The target was a 14-3-3 domain-containing protein from Bilateria.

Target sequence: MSVDKEELVQRAKLAEQAERYDDMAAAMKSVTETGVELSNEERNLLSVAYKNVVGARRSSWRVISSIEQKTEGSERKQQMAKEYREKVEKELREICYDVLGLLDKFLIPKASNAESKVFYLKMKGDYYRYLAEVATGDNRNSKFPNIKLSCHLALAVVRLVVVMNNTPAHEPSCCGRTLAL

Starting minibinder sequence: GLSPSEARERRLERLAIVAETAMRIHRDLFEAGELTHEAMVRRMREALARFRREDPQAAEIFKRILDEFEAQ

Folding the sequences together gives this model.
Amino acid sequence: MSVDKEELVQRAKLAEQAERYDDMAAAMKSVTETGVELSNEERNLLSVAYKNVVGARRSSWRVISSIEQKTEGSERKQQMAKEYREKVEKELREICYDVLGLLDKFLIPKASNAESKVFYLKMKGDYYRYLAEVATGDNRNSKFPNIKLSCHLALAVVRLVVVMNNTPAHEPSCCGRTLAL
Amino acid sequence: GLSPSEARERRLERLAIVAETAMRIHRDLFEAGELTHEAMVRRMREALARFRREDPQAAEIFKRILDEFEAQ
């Protein structure tokens, strides 16, 4: 009936090999929801999974936004592009809120050392930045905070983490995804 | 004195404390329905003053975050 943590981690590894990142993220979400602090391996699996899941929507959003701009001469085609962009935006926001929820409820509270806390705080900032990328600047109907202010804070933290970690340029990691999308 | 490895770990610990403080200010203001740029800056300046009294090196790090936030 219950699926143990080791099985979930194995599912995530298989899903990664199969390039099934939605399954990978679901498995690592379940690992996270056990409430036990993640190992470095498990943390990396979670981060990679959601990077790919949200990355697919960010990529799609950019493509559709470009098409939408290029079709200003056709009201019908532009309206179709707008509606599809809004669909992708909804998916993207749902993914970001899912990650932010995991960070706030499980990951940040359970982080036992400074390195883990910094990792998760940077990650929190990254997902707020992704929300800001698709925000209209209008938050009348949002139950979420001023995304622009959250993005400004997250950017300040991310820049400082990069500077203070003195990260080698040849070592791409989940933390470096904001620079290489 | 501290080894290079120990100095780096202390710096990382300060970074964690400083970043967590900034994010907690944000969360507190959000939950209170008071999140504005002015409120963020005011609360961060208060935290900076406390850091300056308690850990000047952490204060230096926190000031970098505050300056970056204010510039936006």

All structures and binding outcomes here are computational estimates, and none has been measured.

The M23F+R27E variant was predicted to bind far more tightly than the starting design, which had no reliably modelled binding mode. On the binder's first helix, F23 lay against target L121, K124, Y128, L153, A154 and V157, a largely nonpolar patch suited to an aromatic ring. Binder E27 formed a salt bridge with target K124, despite the like charge of target D104 nearby. Either substitution could have driven the gain, and both entered the baseline, the best design so far.

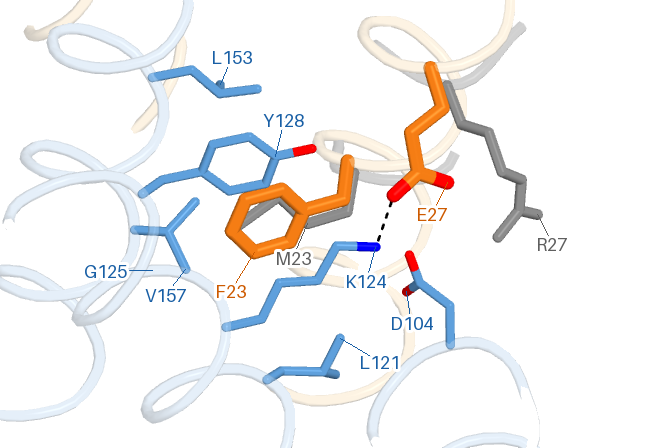
M23F+R27E, with old side chains in gray, new ones in orange, and target residues including D104, L121, K124 and Y128 in blue. Dashes in these pictures mark polar contacts in a single prediction; the discussion ignores those that don't recur across predictions.

Relative to the baseline, R8Q+L12Q was expected to bind about equally well. Early in the first helix, position 8 only grazed the target with either side chain. Binder Q12 stayed against target A114 and E115, lost V118 and hydrogen-bonded to N165, perhaps an even trade of nonpolar for polar contact. Neither substitution was kept.

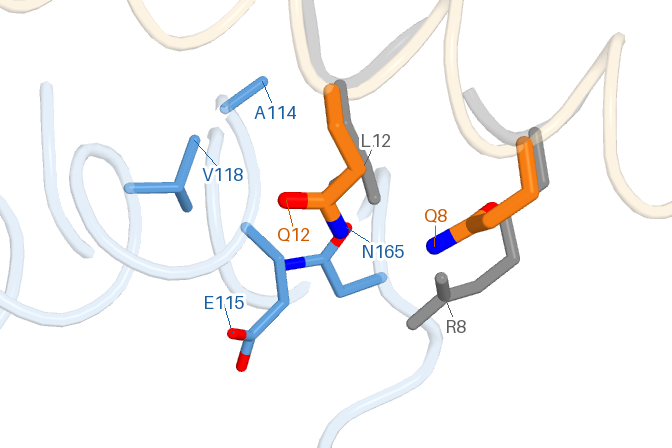
R8Q+L12Q beside target A114, E115, V118 and N165.

Binding was modelled for L15S+I61Y, which weakened it greatly. Binder L15 had rested on target V118, L160, V161 and M164, and I61, on the third helix, on L160 and M164. The variant could not be placed with confidence. Serine may have left this hydrophobic surface uncovered, tyrosine may have crowded it, or both.

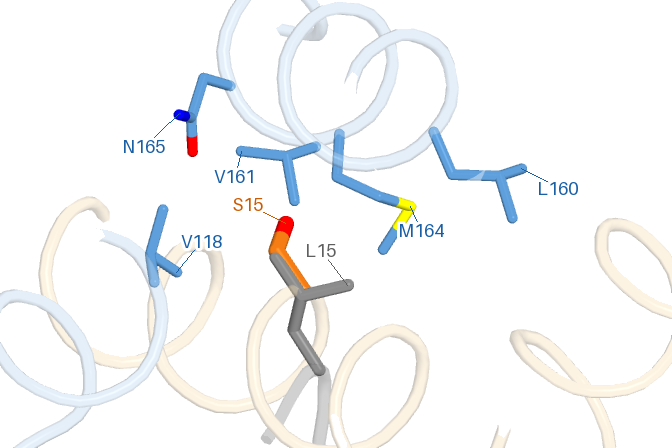
L15S beside target V118, L160, V161 and M164.

The predicted interaction of the A19L+E68D variant gained strength over the baseline. In the first helix, A19 had reached only target L121, whereas leucine also reached V157, plausibly filling nonpolar space. On the third helix, D68 preserved the contact with target A156 and the salt bridge to R159. Elsewhere, binder Q72 gained a hydrogen bond to the backbone of target H152 and contact with L155, while binder L12 left target A114. Both substitutions were carried forward.

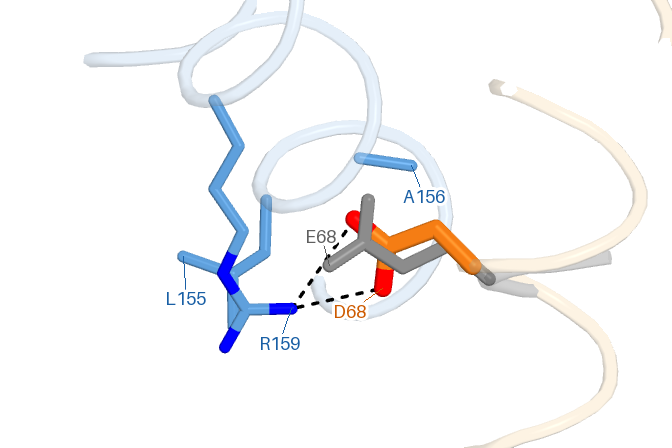
E68D beside target L155, A156 and R159.

The R8E+E27Y variant's computed grip on the target was far looser than before, with no dependable bound structure. Binder R8 had made no steady contact, whereas E27 had paired with target K124. Replacing that carboxylate with a bulky neutral ring was the likelier cause, although the charge reversal at position 8 may have contributed.

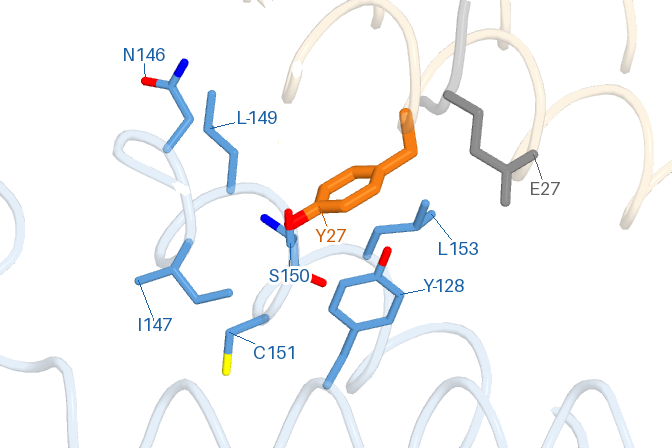
E27Y laid onto the baseline's pose, near target Y128, N146, S150 and L153.

With R8W+L19I introduced, binding was predicted to weaken. Binder W8 picked up a contact with target C174, and I19 touched target L121 and V157 as leucine had, so the contacts did not explain the decline. Isoleucine branches closer to the backbone and may have fitted less comfortably.

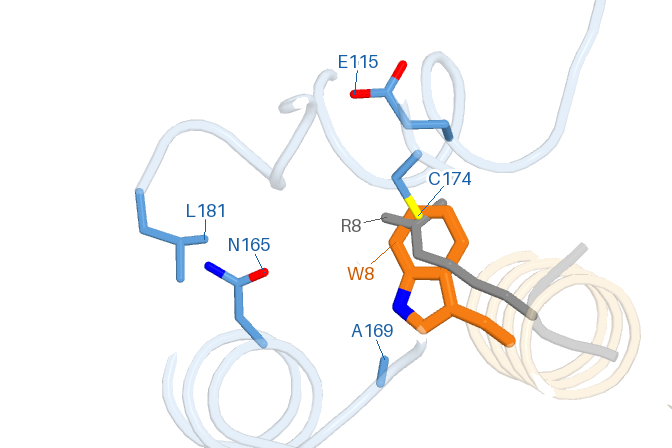
R8W near target E115, N165 and C174.

For D68P+F69R, the computed outcome was much looser binding, and the complex could not be modelled reliably. Binder D68 had formed the salt bridge to target R159, and F69 had lain against target L149, H152 and L153. Proline removed the charge and probably distorted the third helix, while arginine brought a positive charge to a mostly nonpolar site.

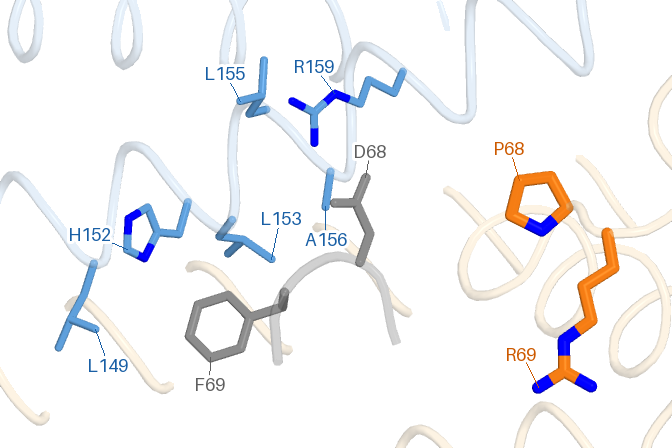
D68P+F69R laid onto the baseline's pose, near target L149, H152, L153 and R159.

Compared with the baseline, E20L+E27D was predicted to bind better. In the first helix, L20 gave up glutamate's salt bridge to target K117 but stayed against K117 and L121. Leucine may have been a better match for L121 and the lysine's hydrocarbon stem. Binder D27 kept both the salt bridge to target K124 and the proximity to D104, though its shorter reach could also have mattered. The pair joined the baseline.

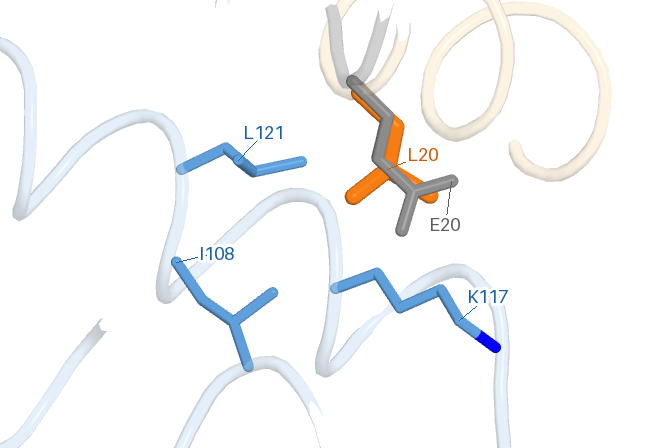
E20L beside target I108, K117 and L121.

Modelling of L19F+F23L indicated a large loss of binding and gave no trustworthy placement. In the baseline, binder L19 and F23 shared target L121 and V157, with F23 extending to K124, Y128 and L153. The swap left the composition unchanged, which suggested that the location of the ring mattered more than overall hydrophobicity.

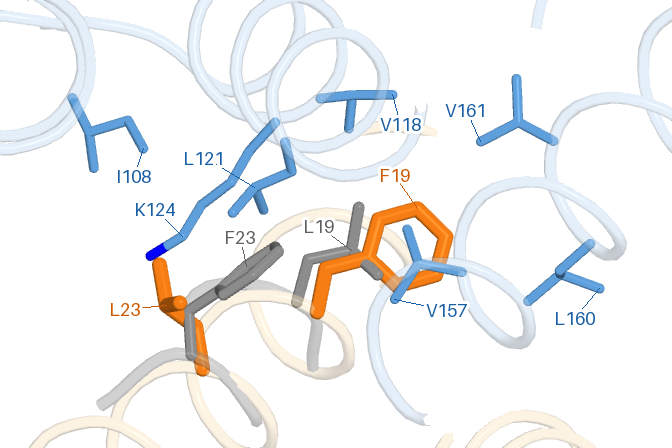
L19F+F23L beside target V118, L121, K124 and V157.

The modelled interaction of the L15E+L20E variant lost strength against the baseline. Binder E15 retained target M164 but lost V118 and L160, as might be expected of a charge on a hydrophobic surface. Binder E20 recovered the salt bridge to target K117 without leucine's packing against K117 and L121. The ion pair apparently did not make up for the nonpolar contacts lost.

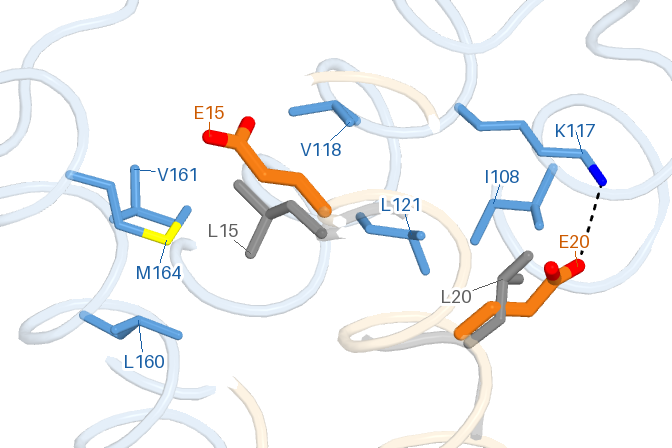
L15E+L20E beside target K117, V118, L121, L160 and M164.

The L15F+D68G variant's predicted hold was far weaker than the baseline's, and its position on the target was uncertain. Phenylalanine may have been too large for the space binder L15 occupied among target V118, L160 and M164. Glycine removed the partner of target R159 and could also have loosened the third helix.

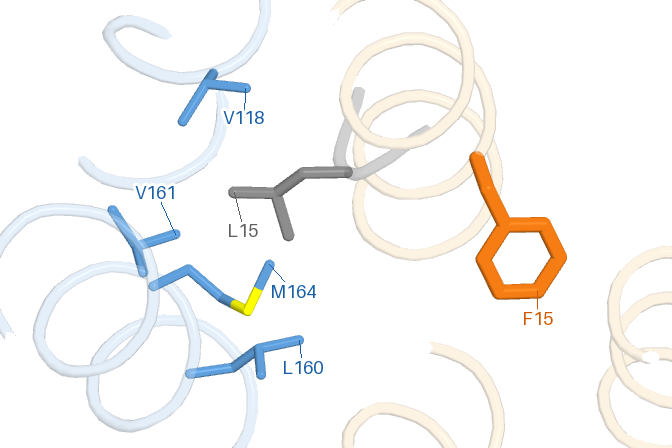
L15F laid onto the baseline's pose, near target V118, L160, V161 and M164.

When L19P+Q72H was introduced, computed binding fell sharply. Binder P19 still touched target L121 and V157, but a mid-helix proline breaks backbone hydrogen bonding. Consistent with a disturbed helix, binder L20 lost target K117 and binder F23 lost target Y128, although binder H37 gained target L149. At the binder's C-terminus, H72 remained against target H152 but lost the hydrogen bond to its backbone and the contact with L155.

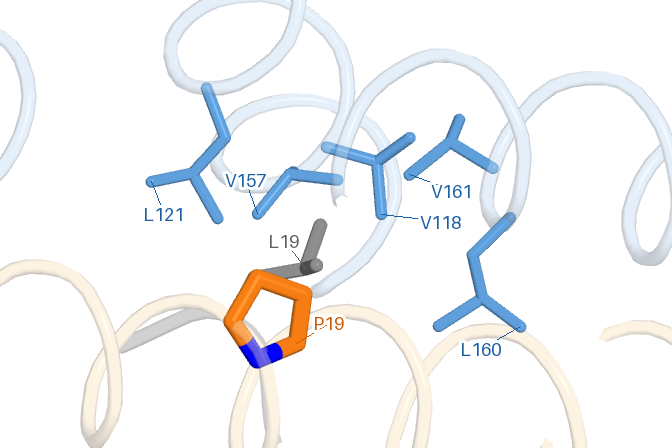
L19P beside target V118, L121 and V157.

The prediction for L19V+I65L was looser binding than the baseline. Binder V19 kept target L121 and V157, and L65, on the third helix, added target A156 and V157 to its contact with L160. However, binder A16 lost target A114 and binder Q72 lost target L155. A small shift of the helices, or a poorer fit of β-branched valine, may have outweighed the added contacts.

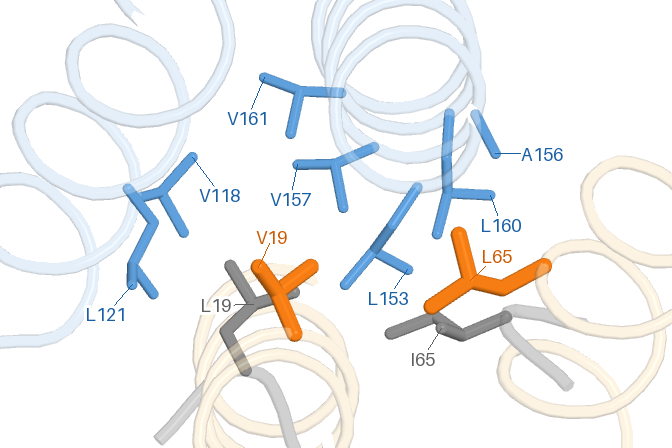
L19V+I65L beside target L121, A156, V157 and L160.

Relative to the baseline, A16F+T36Y was expected to bind far worse, and no convincing complex emerged. Binder A16, in the first helix, had sat against target A114 and K117, where there was probably little room for a ring. The binder's loop residue T36 had only brushed target L149, making it the less likely cause, though the two were not tested separately.

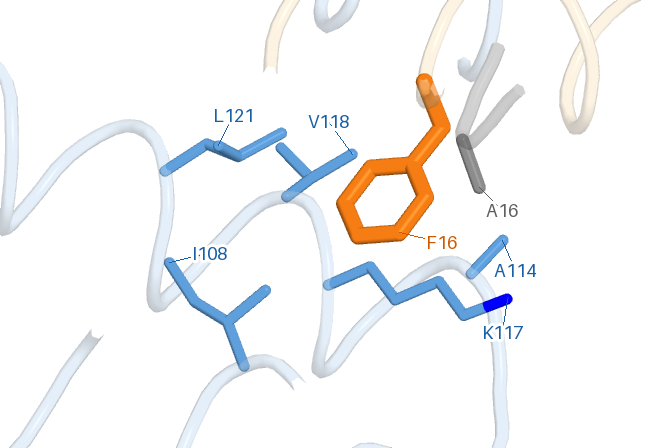
A16F beside target I108, A114, K117 and V118.

Binding was computed for L12T+F23I, which reduced it greatly. Binder I23 kept target L121 and K124 but lost Y128, L153 and V157, and binder H26 also lost Y128. Binder T12 held target E115 and added A114. Binder F30 and I65 gained target F144 and A156, respectively, and the backbone of binder L35 hydrogen-bonded to target N146. These additions apparently could not replace the ring's broad coverage.

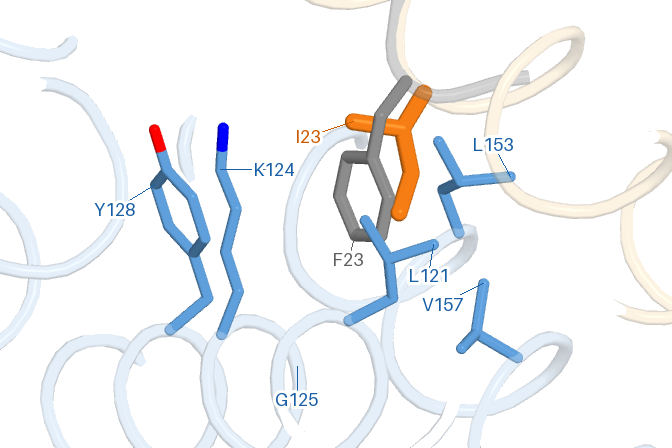
F23I beside target L121, K124, Y128, L153 and V157.

The predicted interaction of the F30E+H37E variant roughly matched the baseline in strength. Late in the first helix, position 30 exchanged target N146 for F144. On the second helix, E37 settled against target L149, which histidine had scarcely reached. Both positions seemed to tolerate a charge, and the baseline was left unchanged.

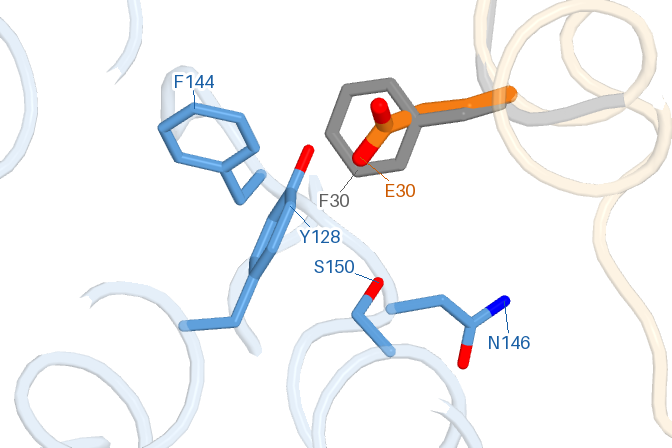
F30E beside target Y128, F144, N146 and S150.

The best design overall carried A19L+E20L+M23F+R27D+E68D. It had a confidently modelled interface and was predicted to bind far better than the start.

Final sequence: GLSPSEARERRLERLAIVLLTAFRIHDDLFEAGELTHEAMVRRMREALARFRREDPQAAEIFKRILDDFEAQ

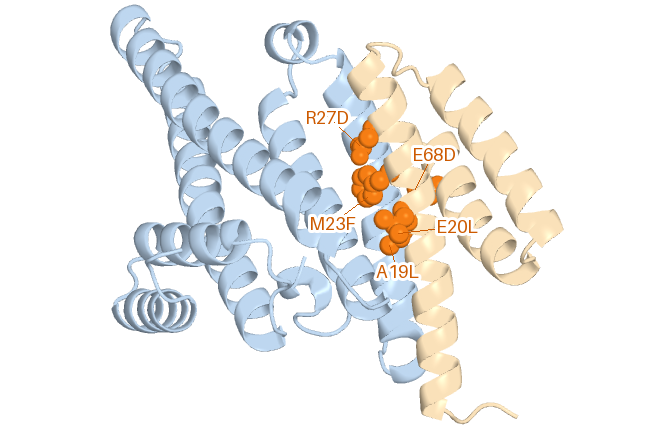
The final complex, with the target in pale blue, the binder in pale orange, and side chains that differ from the start as orange spheres.

The predictions favored a closely fitted hydrophobic face on the binder's first helix, although paired substitutions left each residue's role an inference. That face had phenylalanine at 23 against target L121, Y128, L153 and V157, leucines at 15, 19 and 20, and a small residue at 16. Binder I61, I65 and F69 extended the nonpolar surface along the third helix, and acidic residues at 27 and 68 paired with target K124 and R159, respectively. Binder positions 8, 12, 30 and 37 accepted some polar replacements. The predictions argued against polar or aromatic residues at 15, bulk at 16, β-branched or aromatic residues at 19, aliphatic residues at 23, loss of the acid at 27 or 68, and proline within either of these helices.